Designing a minibinder against an archaeal DUF5615 domain-containing protein

The site on this archaeal DUF5615 domain-containing protein posed a problem of mixed chemistry. Nonpolar side chains lay along a short strand and a neighbouring helix, with acidic, basic and polar groups close around them. A binder had to cover the greasy surface while leaving those groups with either water or a suitable partner. The starting design was a 66-residue minibinder with two helices and an N-terminal loop.

Target sequence: MEERFLLDENVPVSIIEFLRRKGFQARRVTEAAGRGVSNGHVVDLAARSGEVILTLDSDFLIPRFNQTTKVIVVDVHPRTPPVVTQLLERYLEDCLSLLKTTKVVRVTKTGPILAENQ

Starting binder sequence: QRPPGAATAEEVREQIRLYRAKFERKMRSGALRSPEERRAYTRLYRRVRAIHLRHLERVEAAERAQ

The two are predicted to dock like this:
């Protein structure tokens, strides 16, 4: 089965449609739990459902937010829908491949990189 | 013309260089105590490096073609 994504509140809404066109299931945290949900709550939701978290929030690089679920942190500027979409078009499959053996991938304009403990 | 979020070839080369230096520091640091840990980290590094190298080729080709 294709991976399923839980999109953090800060991810552009159009990314849901992008992911669905690529054959993935995706939902937003705001649809599942409302606005202003803490990072810990997002982790709990994703862990219960087996979803991969997609977020622009680098706080998910902190180890307590990536022990029980997998996370892709998108680190680009500007954080507009076209830029985020272009990045994911190029690297999403590579990020998912790396997540088979690690919990956290940070992706930038130069490509995915592995997160380290802080 | 380059989109706002796009990397230059030089930026990708610098990322590759910095990432190799990071890998070598980790391997020498003693943080990976077992042969299994060292091998797993090396495999993961090689996968990331392969991705960066493929991206570099694409960016270099795009810069030549304009």
């Amino acid at each position: 089965m294709e991976e399923r994504f839980l999109l953090d509140e800060n991810v552009p809404v159009s990314i849901i449609e992008f992911l669905r066109r690529k054959g993935f299931q995706a939902r937003r945290v705001t649809e599942a739990a409302g606005r202003g949900v803490s990072n810990g709550h997002v982790v709990d939701l994703a862990a219960r459902s087996g979803e991969v978290i997609l977020t622009l929030d680098s706080d998910f690089l902190i180890p307590r937010f990536n022990q029980t679920t997998k996370v892709i942190v998108v680190d680009v500027h500007p954080r507009t829908p076209p830029v985020v979409t272009q990045l994911l078009e190029r690297y999403l499959e590579d990020c998912l491949s790396l997540l088979k053996t690690t919990k956290v991938v940070r992706v930038t304009k130069t490509g995915p990189i592995l997160a380290e403990n802080q | 013309q380059r989109p706002p979020g796009a990397a230059t070839a030089e930026e990708v080369r610098e990322q590759i260089r910095l990432y190799r230096a990071k890998f070598e520091r980790k391997m020498r640091s003693g943080a990976l105590r077992s042969p299994e840990e060292r091998r797993a980290y090396t495999r993961l590094y090689r996968r990331v490096r392969a991705i960066h190298l493929r991206h570099l080729e694409r960016v270099e080709a795009a810069e030549r073609a304009q």

All structures and effects on binding described here were computed, and none was measured. Changes always refer to binder residues, and each round began from the running best.

Round 1. A7Y/E11M/L44M altered the loop and both helices. A7 had rested against target K109 and T110, E11 had formed a salt bridge with K109, and L44 had touched target L114. The variant ranked far lower than the starting design and was dropped. It could not be placed reliably on the target, so its contacts were unknown. A lost charge pair and crowding by tyrosine were both plausible causes.

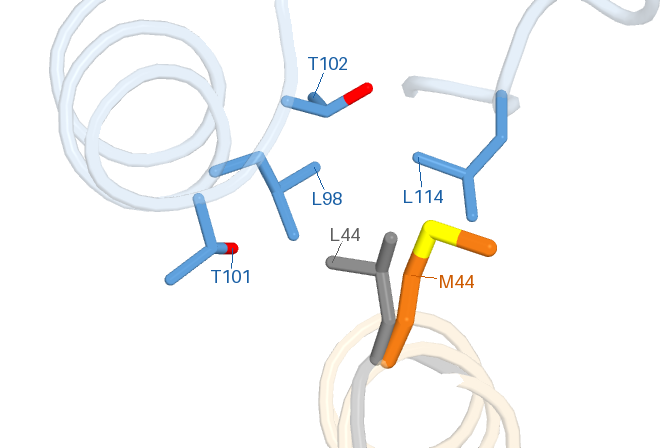
L44M in the variant laid onto the earlier pose, with the old side chain in gray, the new one in orange, and target L98, T101, T102 and L114 in blue. The close-ups each come from a single predicted structure, whose polar contacts are dashed; the text goes by what most predictions agree on, which may be fewer bonds.

Round 2. E11Q/I51M replaced the acidic partner of target K109 and a second-helix isoleucine seated among target Y91, D94, L98 and P112. The pair was expected to hurt binding greatly, and the starting design stayed. No dependable pose emerged. Glutamine lacks the charge for a salt bridge, and flexible methionine may have fitted less well than branched isoleucine, but the two effects could not be separated.

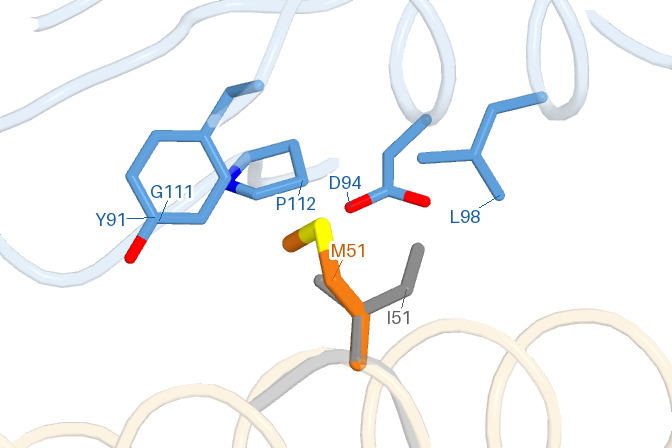
I51M superimposed on the earlier pose, among target Y91, D94, L98, G111 and P112.

Round 3. L44I/R47Y/I51L fell entirely on the second helix. L44 had met target L114, R47 had hydrogen-bonded to target S97 and T101 while lying against L98, and I51 had sat between target Y91, D94, L98 and P112. This design ranked far below the running best, and its position on the target was uncertain. Leucine and isoleucine differ in branching, so the swaps may have disturbed the packing, as may the rigid ring at position 47.

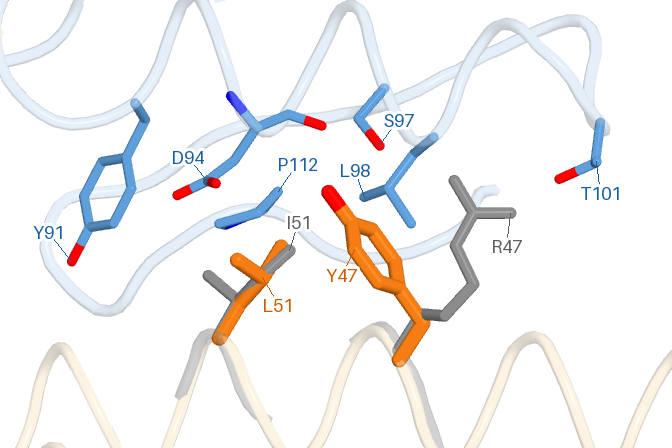
R47Y and I51L laid onto the earlier pose, with target Y91, D94, S97, L98, T101 and P112.

Round 4. K22W/H52L put a hydrophobic residue on each helix. K22 had formed a salt bridge with target E116, and H52 a hydrogen bond with the backbone of target P112. The changes were expected to hurt severely and were discarded. Without a trustworthy pose, one could only infer that at least one of these positions preferred a polar side chain or a different shape.

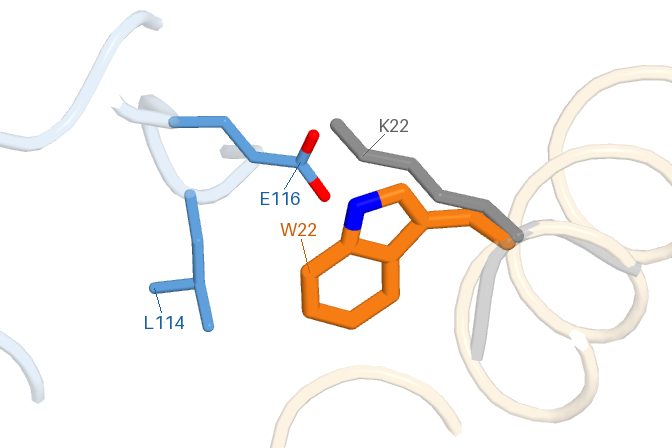
K22W overlaid on the earlier pose, beside target L114 and E116.

Round 5. A6E/A7D placed two acids in the loop, where A6 had grazed target K109 and A7 had rested on K109 and T110. The variant ranked higher and became the running best. E6 only brushed target R90, and D7 only brushed K109 and T110. Elsewhere, binder Y41 reached target L114 and H52 reached target T110, while E11 lost its salt bridge and I51 and H55 lost some packing. Negative charge near two basic target residues may have helped, although the contacts offered no clear explanation.

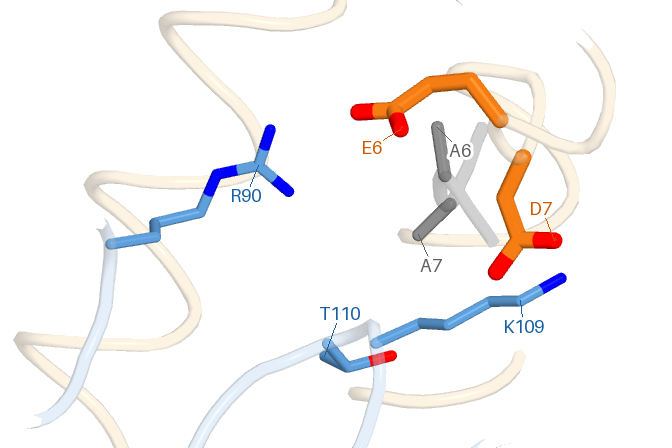
A6E and A7D with target R90, K109 and T110.

Round 6. Q15R/R47Q added an arginine to the first helix and removed one from the second. Q15 had lain against target T110, and R47 had engaged target S97, L98 and T101. Together the changes were expected to help, and both were carried forward. Q47 kept the L98 contact without the hydrogen bonds, and R15 sat near the like charge of target K109, so these contacts did not explain the gain. The new running best did show salt bridges from E6 to target R90 and from D7 to target K109.

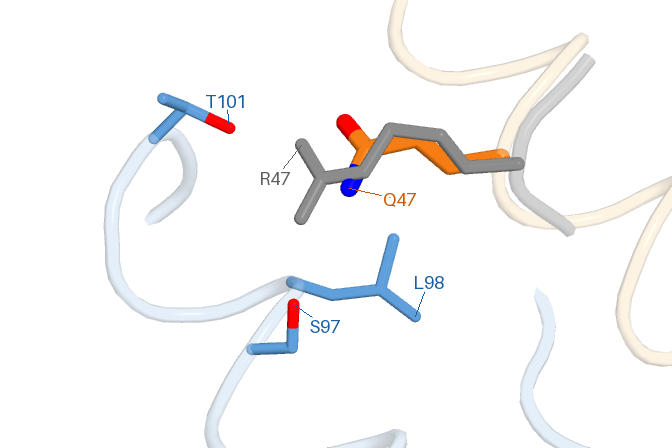
R47Q with target S97, L98 and T101.

Round 7. E6F/Y45F introduced phenylalanine in the loop and the second helix. E6 had paired with target R90, whereas Y45 had scarcely reached target L114. The design ranked far lower and was set aside. F6 found no stable partner, and F45 remained as marginal as the tyrosine. Loss of the salt bridge seemed the likelier cause, though it was not tested alone.

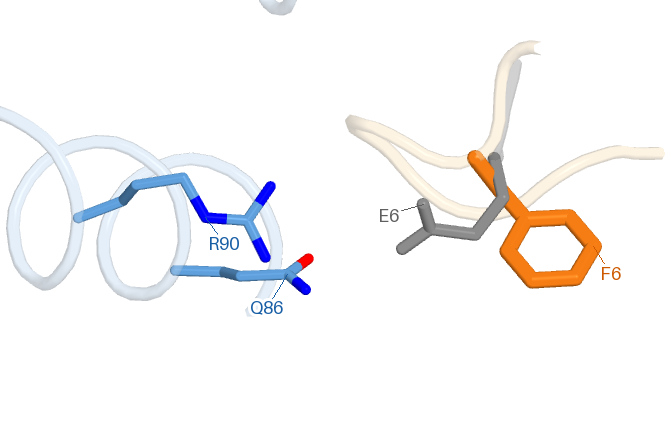
E6F with target Q86 and R90.

Round 8. D7A/V48I restored the loop alanine and enlarged a second-helix valine. D7 had paired with target K109, and V48 had touched target L98 and L114. The ranking was essentially unchanged, so the running best stood. A7 settled against target K109 and T110, and I48 added target I113. Binder E11 regained its bridge to K109, P4 met target P78, and E6 hydrogen-bonded to target Q86. These gains may simply have offset what was lost.

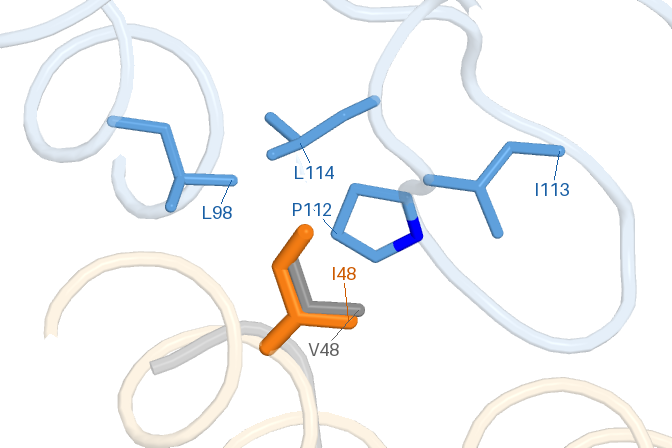
V48I with target L98, P112, I113 and L114.

Round 9. D7A/Y19L again removed the aspartate paired with target K109, this time along with a first-helix tyrosine that had touched target I113 and hydrogen-bonded to the L114 backbone. This combination ranked higher and became the running best. L19 kept the I113 contact, and P4, E6, A7 and E11 made the same gains as in round 8, while H52 lost its bond to the backbone of target P112. The comparison suggested that Y19L was useful, that V48I had masked a benefit of D7A, or both.

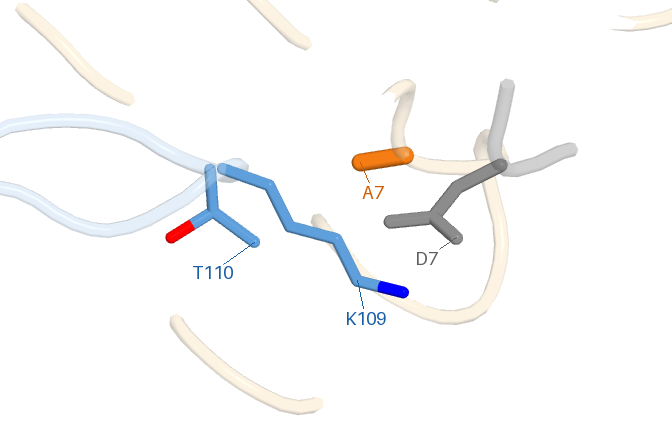
D7A with target K109 and T110.

Round 10. A40R/V48I enlarged two second-helix residues. A40 had made no lasting contact, and V48 had lain against target L98 and L114. The pair was expected to hurt and was not kept. R40 hydrogen-bonded to the backbone of target Q118, and I48 spread onto target P112 and I113, but the binder loop lost contacts with target P78, Q86 and K109. Extra bulk may have shifted the binder at the loop's expense.

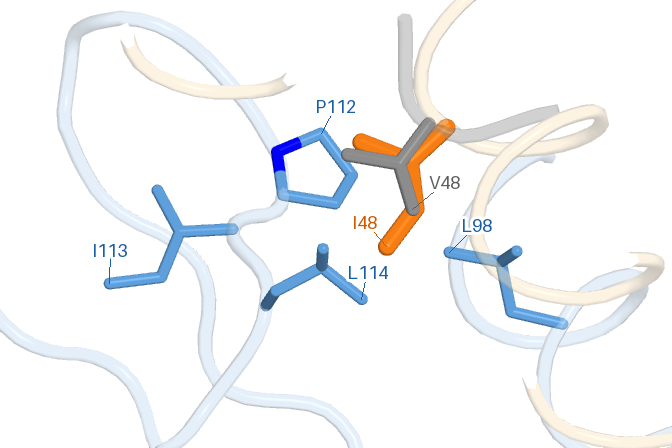
V48I beside target L98, P112, I113 and L114.

Round 11. K22T/V48I/H52Q involved both helices. K22 had touched target E116 and N117, V48 had covered target L98 and L114, and H52 had lain on target T110 and G111, hydrogen-bonding to T110. The variant ranked lower than the running best. T22 met target L114, I48 again added P112 and I113, and Q52 bonded to the P112 backbone. Binder H55 also lost its bond to the backbone of target T110, so a looser hold around that threonine may have contributed.

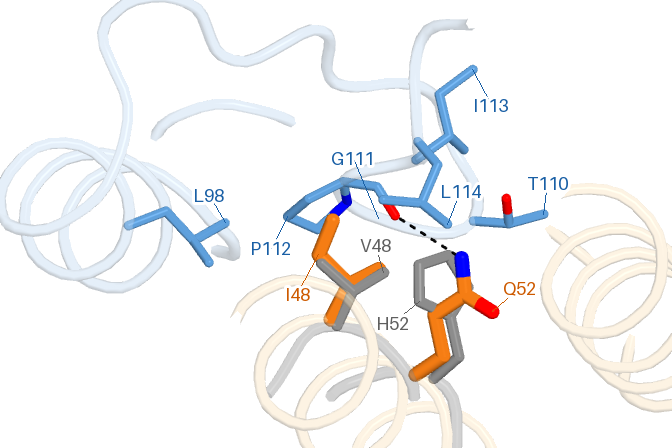
V48I and H52Q with target L98, T110, G111, P112, I113 and L114.

Round 12. E6L/K22E/L44R removed one charge, reversed another and added a third. E6 had engaged target Q86 and R90, K22 had touched target E116 and N117, and L44 had met target T102 and L114. The set was expected to hurt, and the running best remained. L6 lay against Q86 and R90 without polar bonds, E22 had no steady partner, and R44 kept only L114. The missing salt bridge, repulsion from target E116, or a charge beside nonpolar L114 could each have been costly.

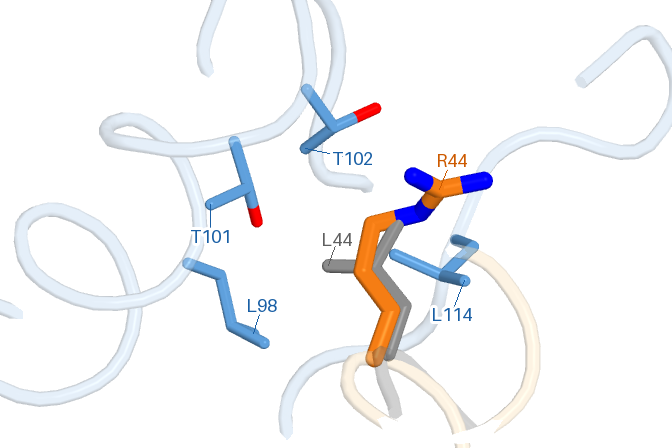
L44R with target L98, T101, T102 and L114.

Round 13. Y45M/H55Q/A62L ran along the second helix. Neither Y45 nor A62 had held a steady contact, while H55 had hydrogen-bonded to target Y91 and the T110 backbone. The design ranked higher and took over as the running best. M45 reached target L114, Q55 bonded to target Y91 and the K109 backbone, and L62 stayed unengaged. Binder K22 gained backbone bonds to target A115 and Q118, although a few contacts elsewhere lapsed. Flexible side chains at 45 and 55 may have fitted better than rings, but no single change could be credited.

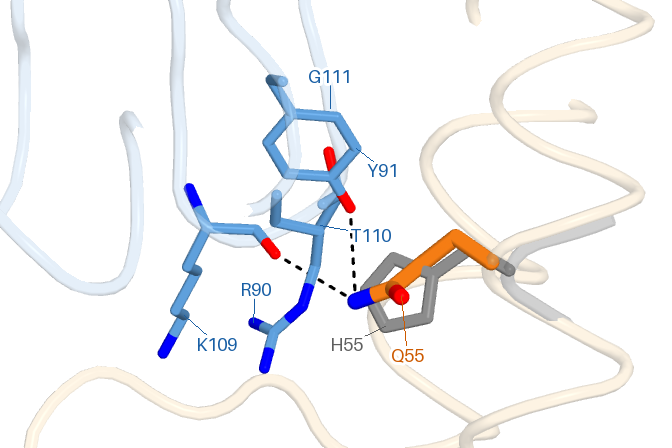
H55Q with target R90, Y91, K109, T110 and G111.

Round 14. E11Q/K26Q neutralized two first-helix charges. E11 had paired with target K109, and K26 had only skimmed target N117 and Q118. The result ranked far lower and was dropped. Q11 made just glancing contact with K109 and T110, Q26 had no stable partner, and binder K22 and Y41 lost contacts with the target's C-terminal tail. As in rounds 1 and 2, removing the acid at 11 was a plausible cause.

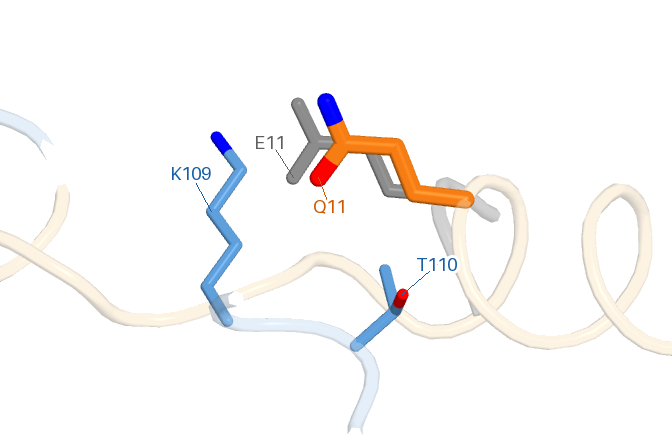
E11Q with target K109 and T110.

Round 15. G5Q/E6Y changed adjacent loop residues. G5 had lightly touched target V76, H77, P78, V83 and K109, and E6 had paired with target R90. The changes were expected to hurt greatly and were not retained. The binder adopted a different pose, with Q5 against target H77 and bonded to its backbone, and Y6 on target T108 and T110. Losing glycine's flexibility, the salt bridge, or both may have unseated it.

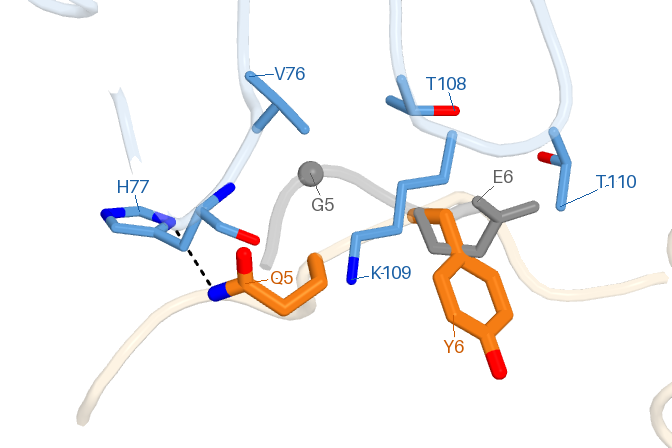
G5Q and E6Y, with the old binder laid onto the new pose, near target V76, H77, T108, K109 and T110.

Round 16. E6L/V12T replaced the partner of target R90 and a first-helix valine that had rested on target T110. The variant ranked far lower, leaving the running best in place. No reliable pose was found. Loss of the loop acid fitted the earlier pattern, though a hydroxyl at a packing position may also have mattered.

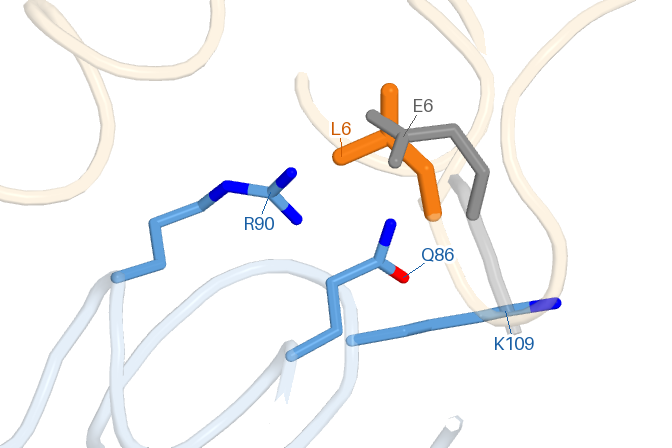
E6L superimposed on the earlier pose, with target Q86, R90 and K109.

The best design overall came from round 13 and ranked far higher than the start, with a confidently predicted interface. It carried A6E/Q15R/Y19L/Y45M/R47Q/H55Q/A62L, position 7 having returned to alanine.

Final binder sequence: QRPPGEATAEEVRERIRLLRAKFERKMRSGALRSPEERRAYTRLMRQVRAIHLRQLERVEALERAQ

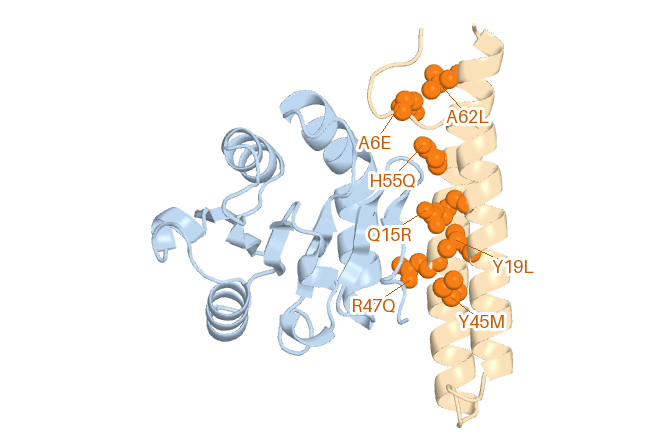
The whole final complex, with the target in pale blue, the binder in pale orange and the side chains that differ from the start as orange spheres.

Because every round combined changes, the preferences of single positions remained inferences. At the centre, the predictions favored nonpolar side chains on the binder's second helix, with L44, M45, V48 and I51 covering target Y91, L98, P112 and L114. Polar binder residues bordered this patch: Q47 bonded to target S97, H52 lay along target T110 to P112, R54 paired with target D94, and Q55 bonded to target Y91 and the K109 backbone. At the edges, the predictions favored acids at binder positions 6 and 11, facing target R90 and K109, compact A7 and V12 against target T110, and a lysine at 22 reaching the target's tail.

The predictions argued most consistently against trading either acid for an uncharged residue, since every such variant ranked lower. Designs that replaced binder K22, L44, I51 or H52 also ranked lower, and isoleucine at 48 touched more of the target without ever appearing in an improved design. Overall, they favored a modestly sized hydrophobic core with matched charges around it over added bulk.